Editing a minibinder against an Escherichia coli RHS repeat domain-containing protein

Target sequence: GRRTEYGLKRRTEYGLNVVSGDITDITTPDGRETKFYYNDGNQLTAVVSPDGLESRREYDEPGRLVSETSRSGETVRYRYDDAHSELPATTTDATGSTRQMTWSRYGQLLAFTDCSGYQTRYEYD

Starting binder: MRVRFPDDDDSGETVRLPNGITAIGPFRQDGRRRLLVSAPGRYQLYDFDADALEEISRAEFERRLRER

A model of the two together, with the target as the first chain:
């Protein structure tokens, strides 16, 4: 950028929680601020954009992501079976369309079923 | 705590905090403005253009830092 005639340089700033390392806010040089909120497990639960619109995330008791709601209000939901607590069995998008996944005991995707019921199967060596 | 970085999207400054927290940015990568933060056992990537914050692996953090 220009250097000599503008001696001032505005900077992006951000806030940190000094214990967790969580980013708590970001301010661009024009003063626009984005804020980040966390639960007690330091998982992101909300992002508030400078325009005041908010995205959200929800988690179940073990800490797995169960929903995300965009700034436009669109929600994607995730369901898990007990056999694979970290890998979702079902996703449901904002239109209500549902997709299903089947996983091996080793975490490999075995099958994907789209919202029309068409299934793709995967083979592994 | 408040940390300041240059807003020119070049290779960003590194800020090291007492609790082993390190913040790097902002910088451009893949055409996007980004901020990386490491803490013990945790690595985050923030994308300014998407207002998106992502937990990433240590390997991914190191790769993105090297490629910035």
């Amino acid at each position: 950028g220009r250097r000599t005639e503008y001696g001032l340089k505005r900077r992006t700033e951000y806030g940190l929680n000094v214990v967790s390392g969580d980013i708590t806010d970001i301010t661009t040089p024009d003063g626009r601020e984005t804020k980040f909120y966390y639960n007690d497990g330091n998982q992101l639960t909300a992002v508030v954009s400078p325009d005041g619109l908010e995205s959200r995330r929800e988690y179940d008791e073990p800490g797995r992501l169960v929903s995300e709601t965009s700034r436009s209000g669109e929600t994607v939901r995730y369901r898990y079976d007990d056999a694979h607590s970290e890998l979702p069995a079902t996703t449901t998008d904002a239109t209500g369309s549902t997709r299903q996944m089947t996983w091996s005991r080793y975490g490999q995707l075995l099958a994907f079923t789209d919202c029309s019921g068409y299934q793709t199967r995967y083979e592994y060596d | 705590m408040r940390v300041r970085f240059p807003d020119d999207d070049d290779s960003g400054e590194t800020v090291r905090l007492p609790n082993g927290i390190t913040a790097i940015g902002p910088f451009r990568q893949d055409g996007r403005r980004r901020l990386l933060v490491s803490a013990p056992g945790r690595y985050q990537l923030y994308d300014f253009d998407a207002d998106a914050l992502e937990e990433i692996s240590r390997a991914e953090f190191e790769r993105r830092l090297r490629e910035r």

All structures and binding outcomes here came from computational prediction, and none was measured at the bench.

The first mutant combined D8L and Q44S. Binder D8 had no lasting target contact, while Q44 only brushed the target's G21, D22, I23 and Y38. Our model estimated that the pair diminished binding. No reliable complex emerged, and such faint contacts did not explain why. The starting design remained the template.

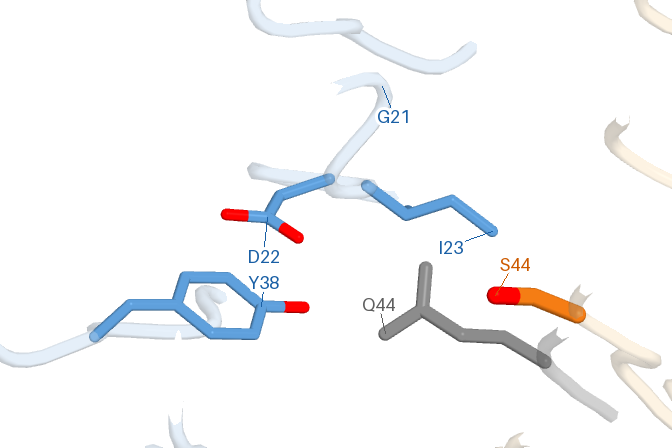
Q44S near target G21, D22, I23 and Y38, with the old side chain gray, the new one orange and target residues blue. In every panel, a dashed line is a polar contact in that particular model; only those that persist from model to model count as bonds in the text.

P6S and D7G changed the binder's first strand, where P6 grazed target R11 and D7 lay against R11 and P29. The predicted verdict was improvement, and this became the template. S6 hydrogen-bonded to R11, and G7 paired its backbone with target T12. Farther along, binder M1 and V3 shifted their backbone partners from target L16 and Y14 to V18 and L16. Losing a rigid proline and gaining a flexible glycine may have let the strand settle differently, though neither edit was tested alone.

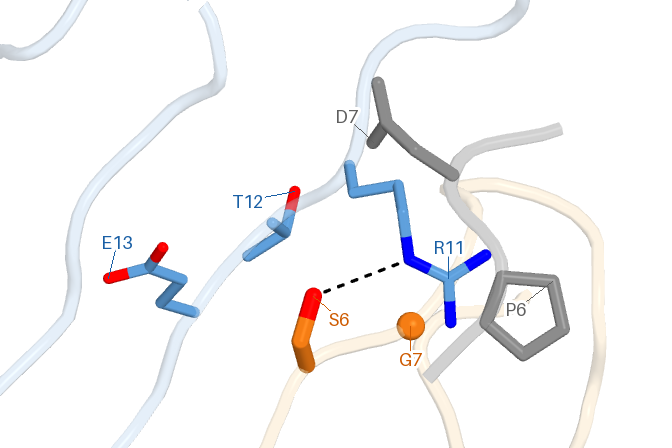
D7G and P6S by target R11, T12 and E13, with the old binder laid onto the new pose.

Next came G7A and Y46R. Binder G7 made the backbone bond to target T12, and Y46, in the sixth strand, rested on target I26 and F36. For this binder, the pair was predicted to hinder binding severely, leaving no credible pose. Arginine probably suited that hydrophobic patch poorly, although alanine could also have constrained the first strand.

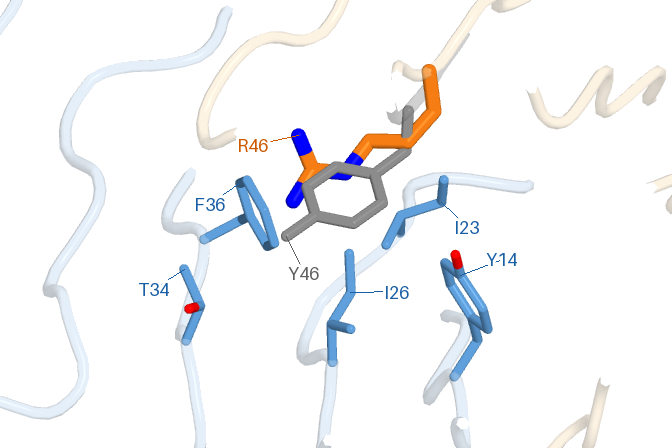
Y46R among target Y14, I23, I26, T34 and F36.

N19D, L35R and R42K went in together. Binder N19 skimmed target V18 and V19, L35 leaned on Y14, and R42 formed a salt bridge with D22 and hydrogen bonds to the S20 and N42 backbones. Grafting these onto the template greatly loosened its modelled grip. The complex could not be placed with confidence. A charge beside the tyrosine ring, or the loss of arginine's branched hydrogen-bonding group, could each have contributed.

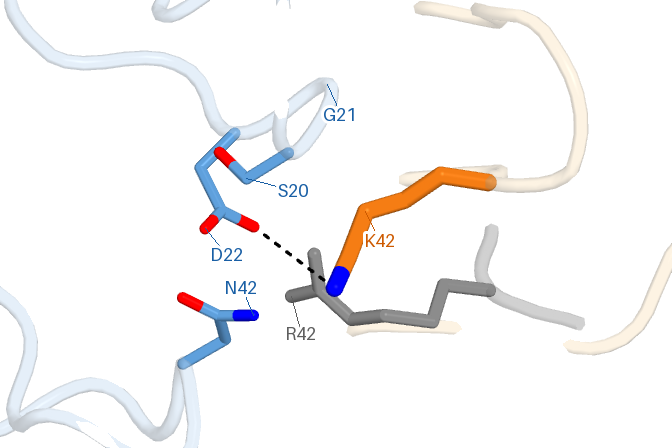
R42K beside target S20, G21, D22 and N42.

F48H altered a binder loop residue that sat against target T12 and I26. With this edit, the binder was expected to bind more tightly, and it became the template. H48 lay against target Y14 and hydrogen-bonded to it, while binder M1 returned to target L16. Histidine keeps a flat aromatic ring but adds polar nitrogens, which plausibly suited a tyrosine neighbor.

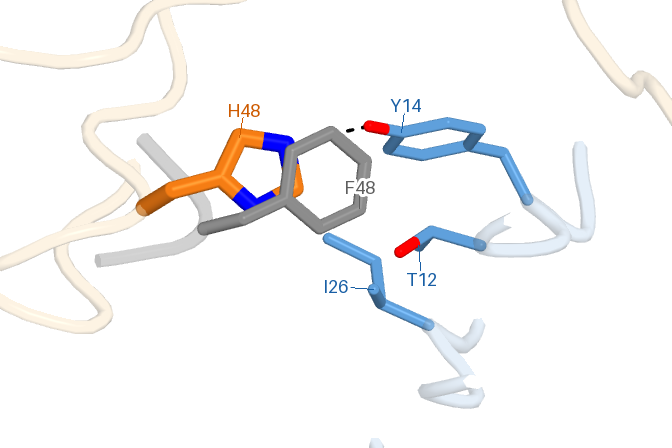
F48H with target T12, Y14 and I26.

F5Y, G7D and P26Y followed. Binder F5 and G7 both made backbone hydrogen bonds to target R11; F5 also lay on Y14, which P26 just reached. Our model estimated that the trio sharply diminished binding, and it found no convincing pose. Crowding around Y14 or a less flexible strand may have been responsible, but the edits could not be separated.

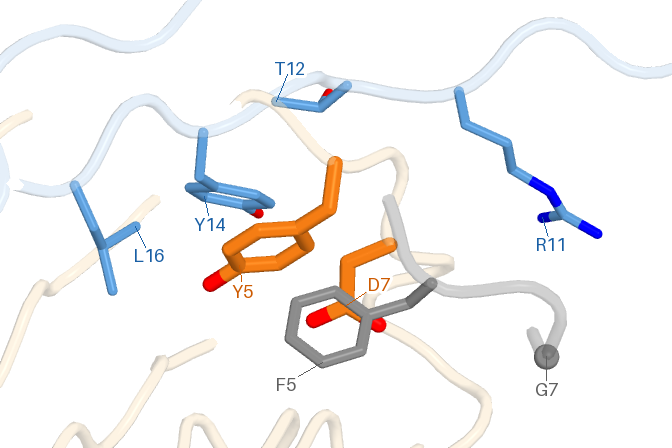
F5Y and G7D near target R11, T12, Y14 and L16, with the mutant laid onto the earlier pose.

P26R and L35F both bordered target Y14, which binder P26 touched lightly and L35 more firmly. The computed verdict was impairment. R26 still only grazed Y14, whereas F35 contacted both Y14 and target I23, and binder M1 lost its side-chain contact with target L16. The larger ring may have fitted less comfortably, or the loop may have needed its proline.

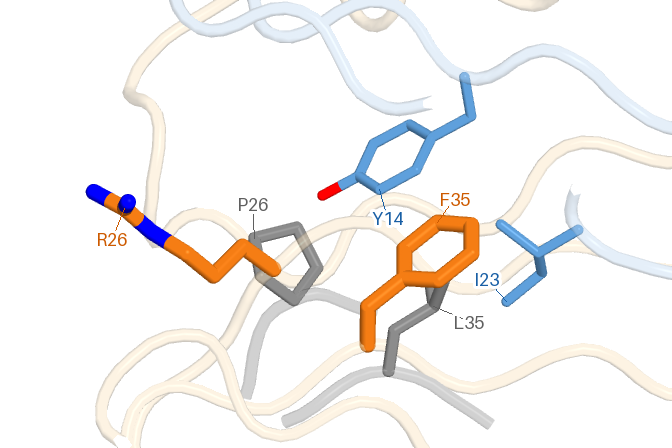
L35F and P26R beside target Y14 and I23.

Another mutant carried S6D, L17I and Y46R. Binder S6 had a backbone hydrogen bond to target R11, L17 was marginally in contact with L16, and Y46 covered I26 and F36. The combination was predicted to hinder binding badly, with no dependable pose. Y46R had now failed with different companions, which pointed to a need for a hydrophobic ring there without proving it.

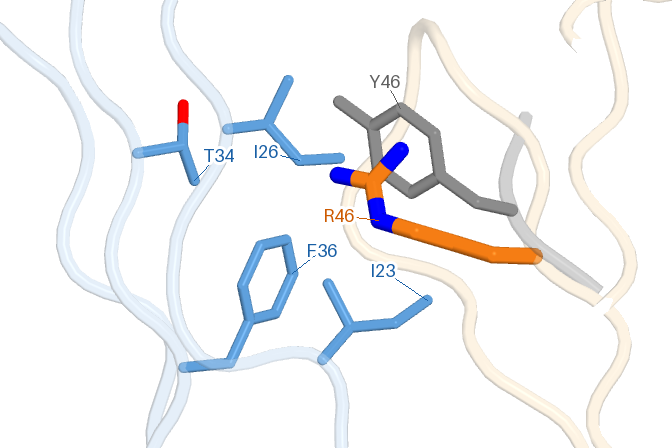
Y46R facing target I23, I26, T34 and F36.

Q44V was tried alone. In this template, binder Q44 hydrogen-bonded to target Y38 and the I23 backbone. Grafting in valine loosened the predicted grip considerably. V44 kept only a glancing contact with I23, presumably because a short, nonpolar side chain could not replace the amide's hydrogen bonds.

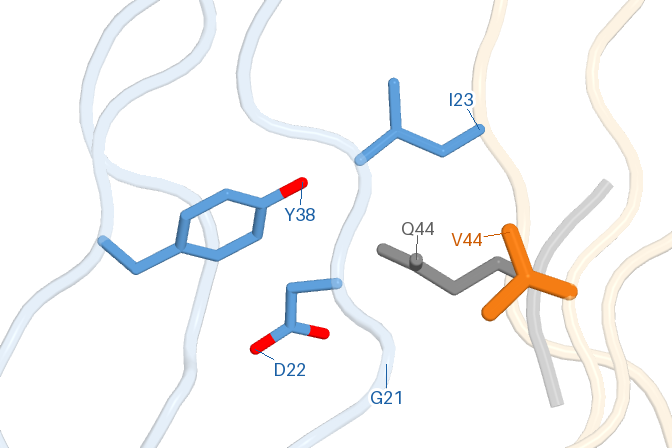
Q44V near target G21, D22, I23 and Y38.

L35D changed the fifth-strand leucine that rested on target Y14. With it, the binder was expected to bind far less tightly, and no trustworthy complex formed. Burying a carboxylate against an aromatic ring was probably costly, consistent with the earlier loss when arginine occupied this position.

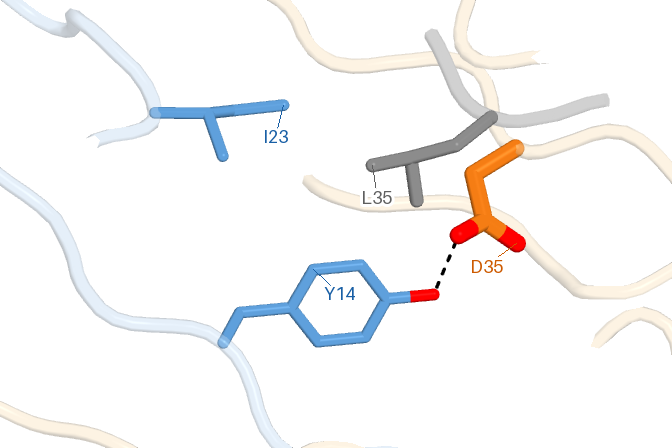
L35D beside target Y14 and I23.

V37I added a methyl group, in the same strand, to a side chain touching target L16 and I23. Our model estimated that it diminished binding. I37 kept the same partners, and binder V3 also came against target L16, so the contacts offered no clear explanation.

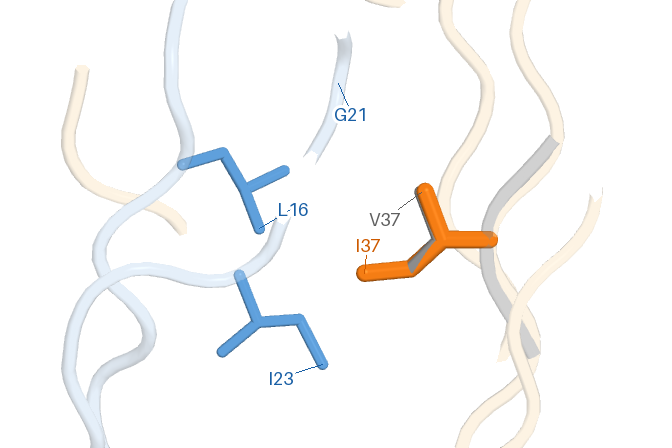
V37I with target L16, G21 and I23.

D8S was paired with Q44R. Binder D8 brushed target K9 and R11, and Q44 held its bonds to I23 and Y38. The predicted verdict was impairment. S8 hardly engaged R11, while R44 turned to a salt bridge with target D22 and a bond to the N42 backbone; binder L53 lost contact with target I23. These new polar links apparently did not repay what was lost.

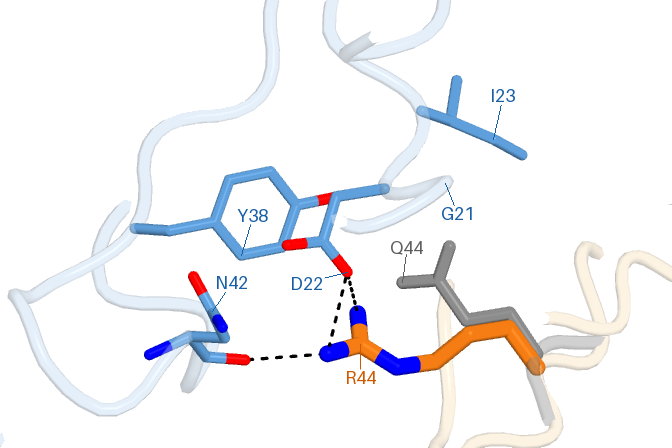
Q44R among target G21, D22, I23, Y38 and N42.

M1F and D51S lay far apart in the sequence. Binder M1 paired its backbone with target L16 and touched L16 and V18, while D51 just reached R71. The pair was predicted to be roughly binding-neutral, so the template stayed. F1 paired with target V18 as the strand slid, and S51 had no persistent partner. The strand seemed able to trade one set of backbone bonds for another at little cost.

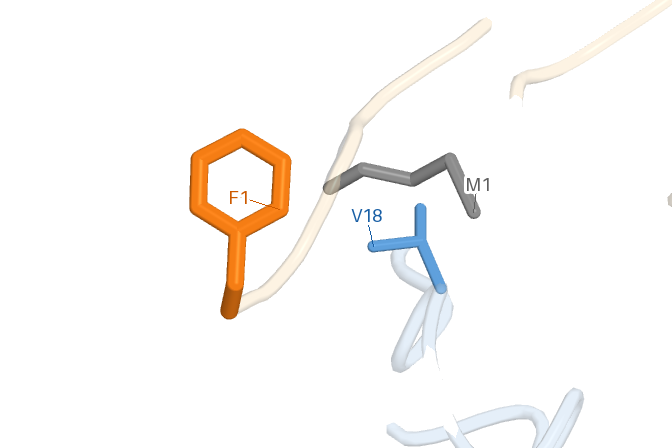
M1F beside target V18, with the old binder laid onto the new pose.

H48L replaced the histidine that touched and hydrogen-bonded to target Y14. Grafting it onto the template drastically loosened the computed grip, and the pose became unreliable. Leucine has neither a ring nor a polar group. Since phenylalanine had supported a complex and histidine a better one, both features probably mattered.

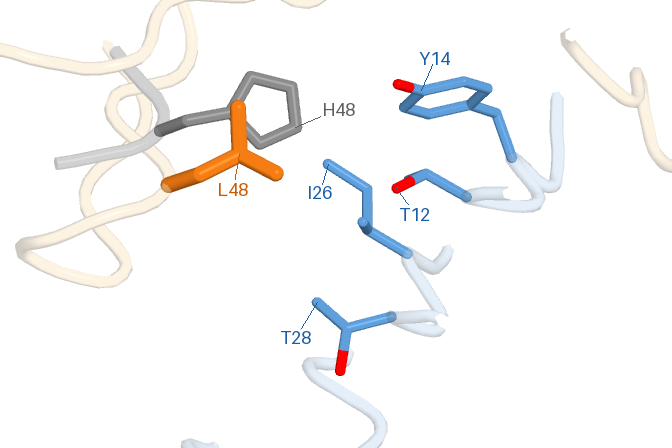
H48L near target T12, Y14, I26 and T28.

Q44Y exchanged the amide bonded to target I23 and Y38 for a phenol. With it, the binder was expected to bind much less tightly, and the model settled on no pose. Tyrosine can hydrogen-bond, but was perhaps too bulky and rigid. Alongside serine, valine and arginine, it suggested that glutamine's particular reach and polarity suited this site.

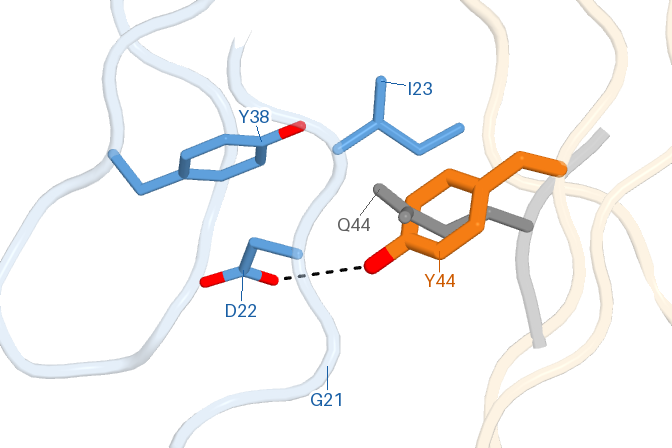
Q44Y by target G21, D22, I23 and Y38.

R2Y, V37I and D51E were then combined. Binder R2 formed salt bridges with target E13 and D25, V37 touched L16 and I23, and D51 was at the edge of R71's reach. Our model estimated that they boosted binding, making this the template. The pose shifted, with binder M1 and V3 pairing with target V18 and L16. Y2 lay against target T24, I37 kept its partners, and E51 gained a salt bridge to R71 and a hydrogen bond to S49, probably through its extra length. Because V37I alone had been unfavorable, the gain likely came from the other edits or the combination.

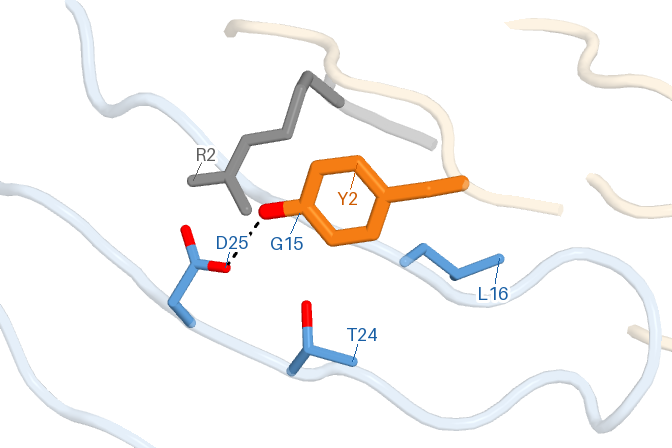
R2Y near target G15, L16, T24 and D25, with the old binder laid onto the new pose.

E13D, G31D and A52D each introduced an aspartate. Binder E13 formed a salt bridge with target R11, while G31 and A52 had no stable target contacts. The predicted verdict was improvement, and all were kept. D13 preserved the bridge, D31 stayed out of contact, and D52 paired with target R57; binder L53 also gained contact with target L44. The new charge pair was a plausible cause, though it was never isolated.

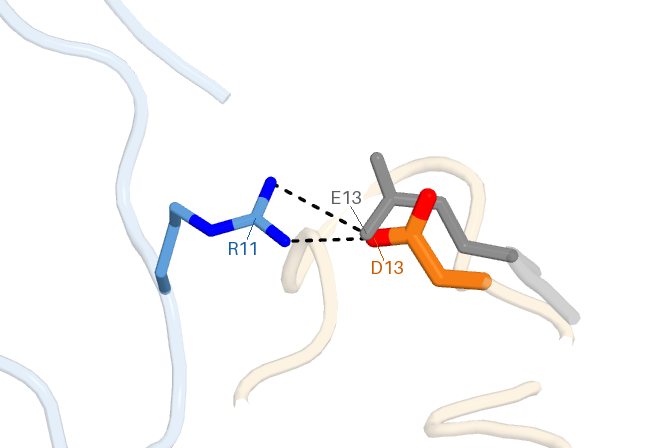
E13D beside target R11.

That mutant was the best overall, predicted to bind far better than the start and with a confidently modelled interface. It carried R2Y, P6S, D7G, E13D, G31D, V37I, F48H, D51E and A52D.

Final binder: MYVRFSGDDDSGDTVRLPNGITAIGPFRQDDRRRLLISAPGRYQLYDHDAEDLEEISRAEFERRLRER

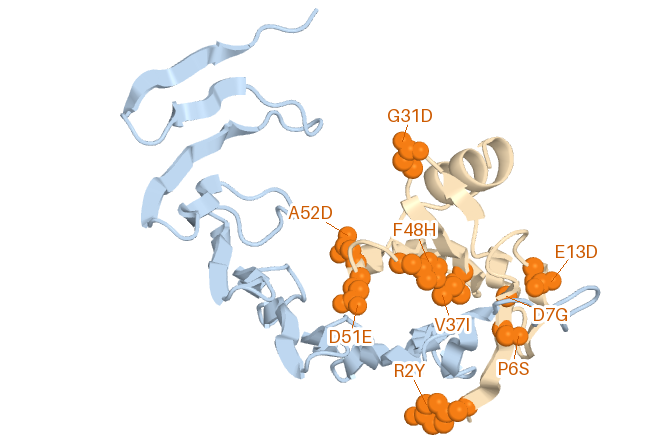
The final complex, with the target pale blue, the binder pale orange and side chains that differ from the start as orange spheres.

For this target, the predictions favor a binder whose first strand pairs backbone to backbone along target T12 to V18, with serine and glycine at binder positions 6 and 7. They favor hydrophobic cover for target Y14, L16, V18, I23, I26 and F36, supplied by binder V3, F5, I21, L35, I37, Y46 and L53. Position 48 did best with histidine, a polar ring beside target Y14, and position 44 with glutamine.

Around that core, the models favor complementary charges: binder R4 and R42 facing target D25 and D22, and acidic residues at binder 13, 51 and 52 facing target R11, R71 and R57, although these were not tested singly. They argue against charge at binder position 35, leucine at 48 and replacing Q44, and, less certainly, against arginine at 46 or a side chain at 7.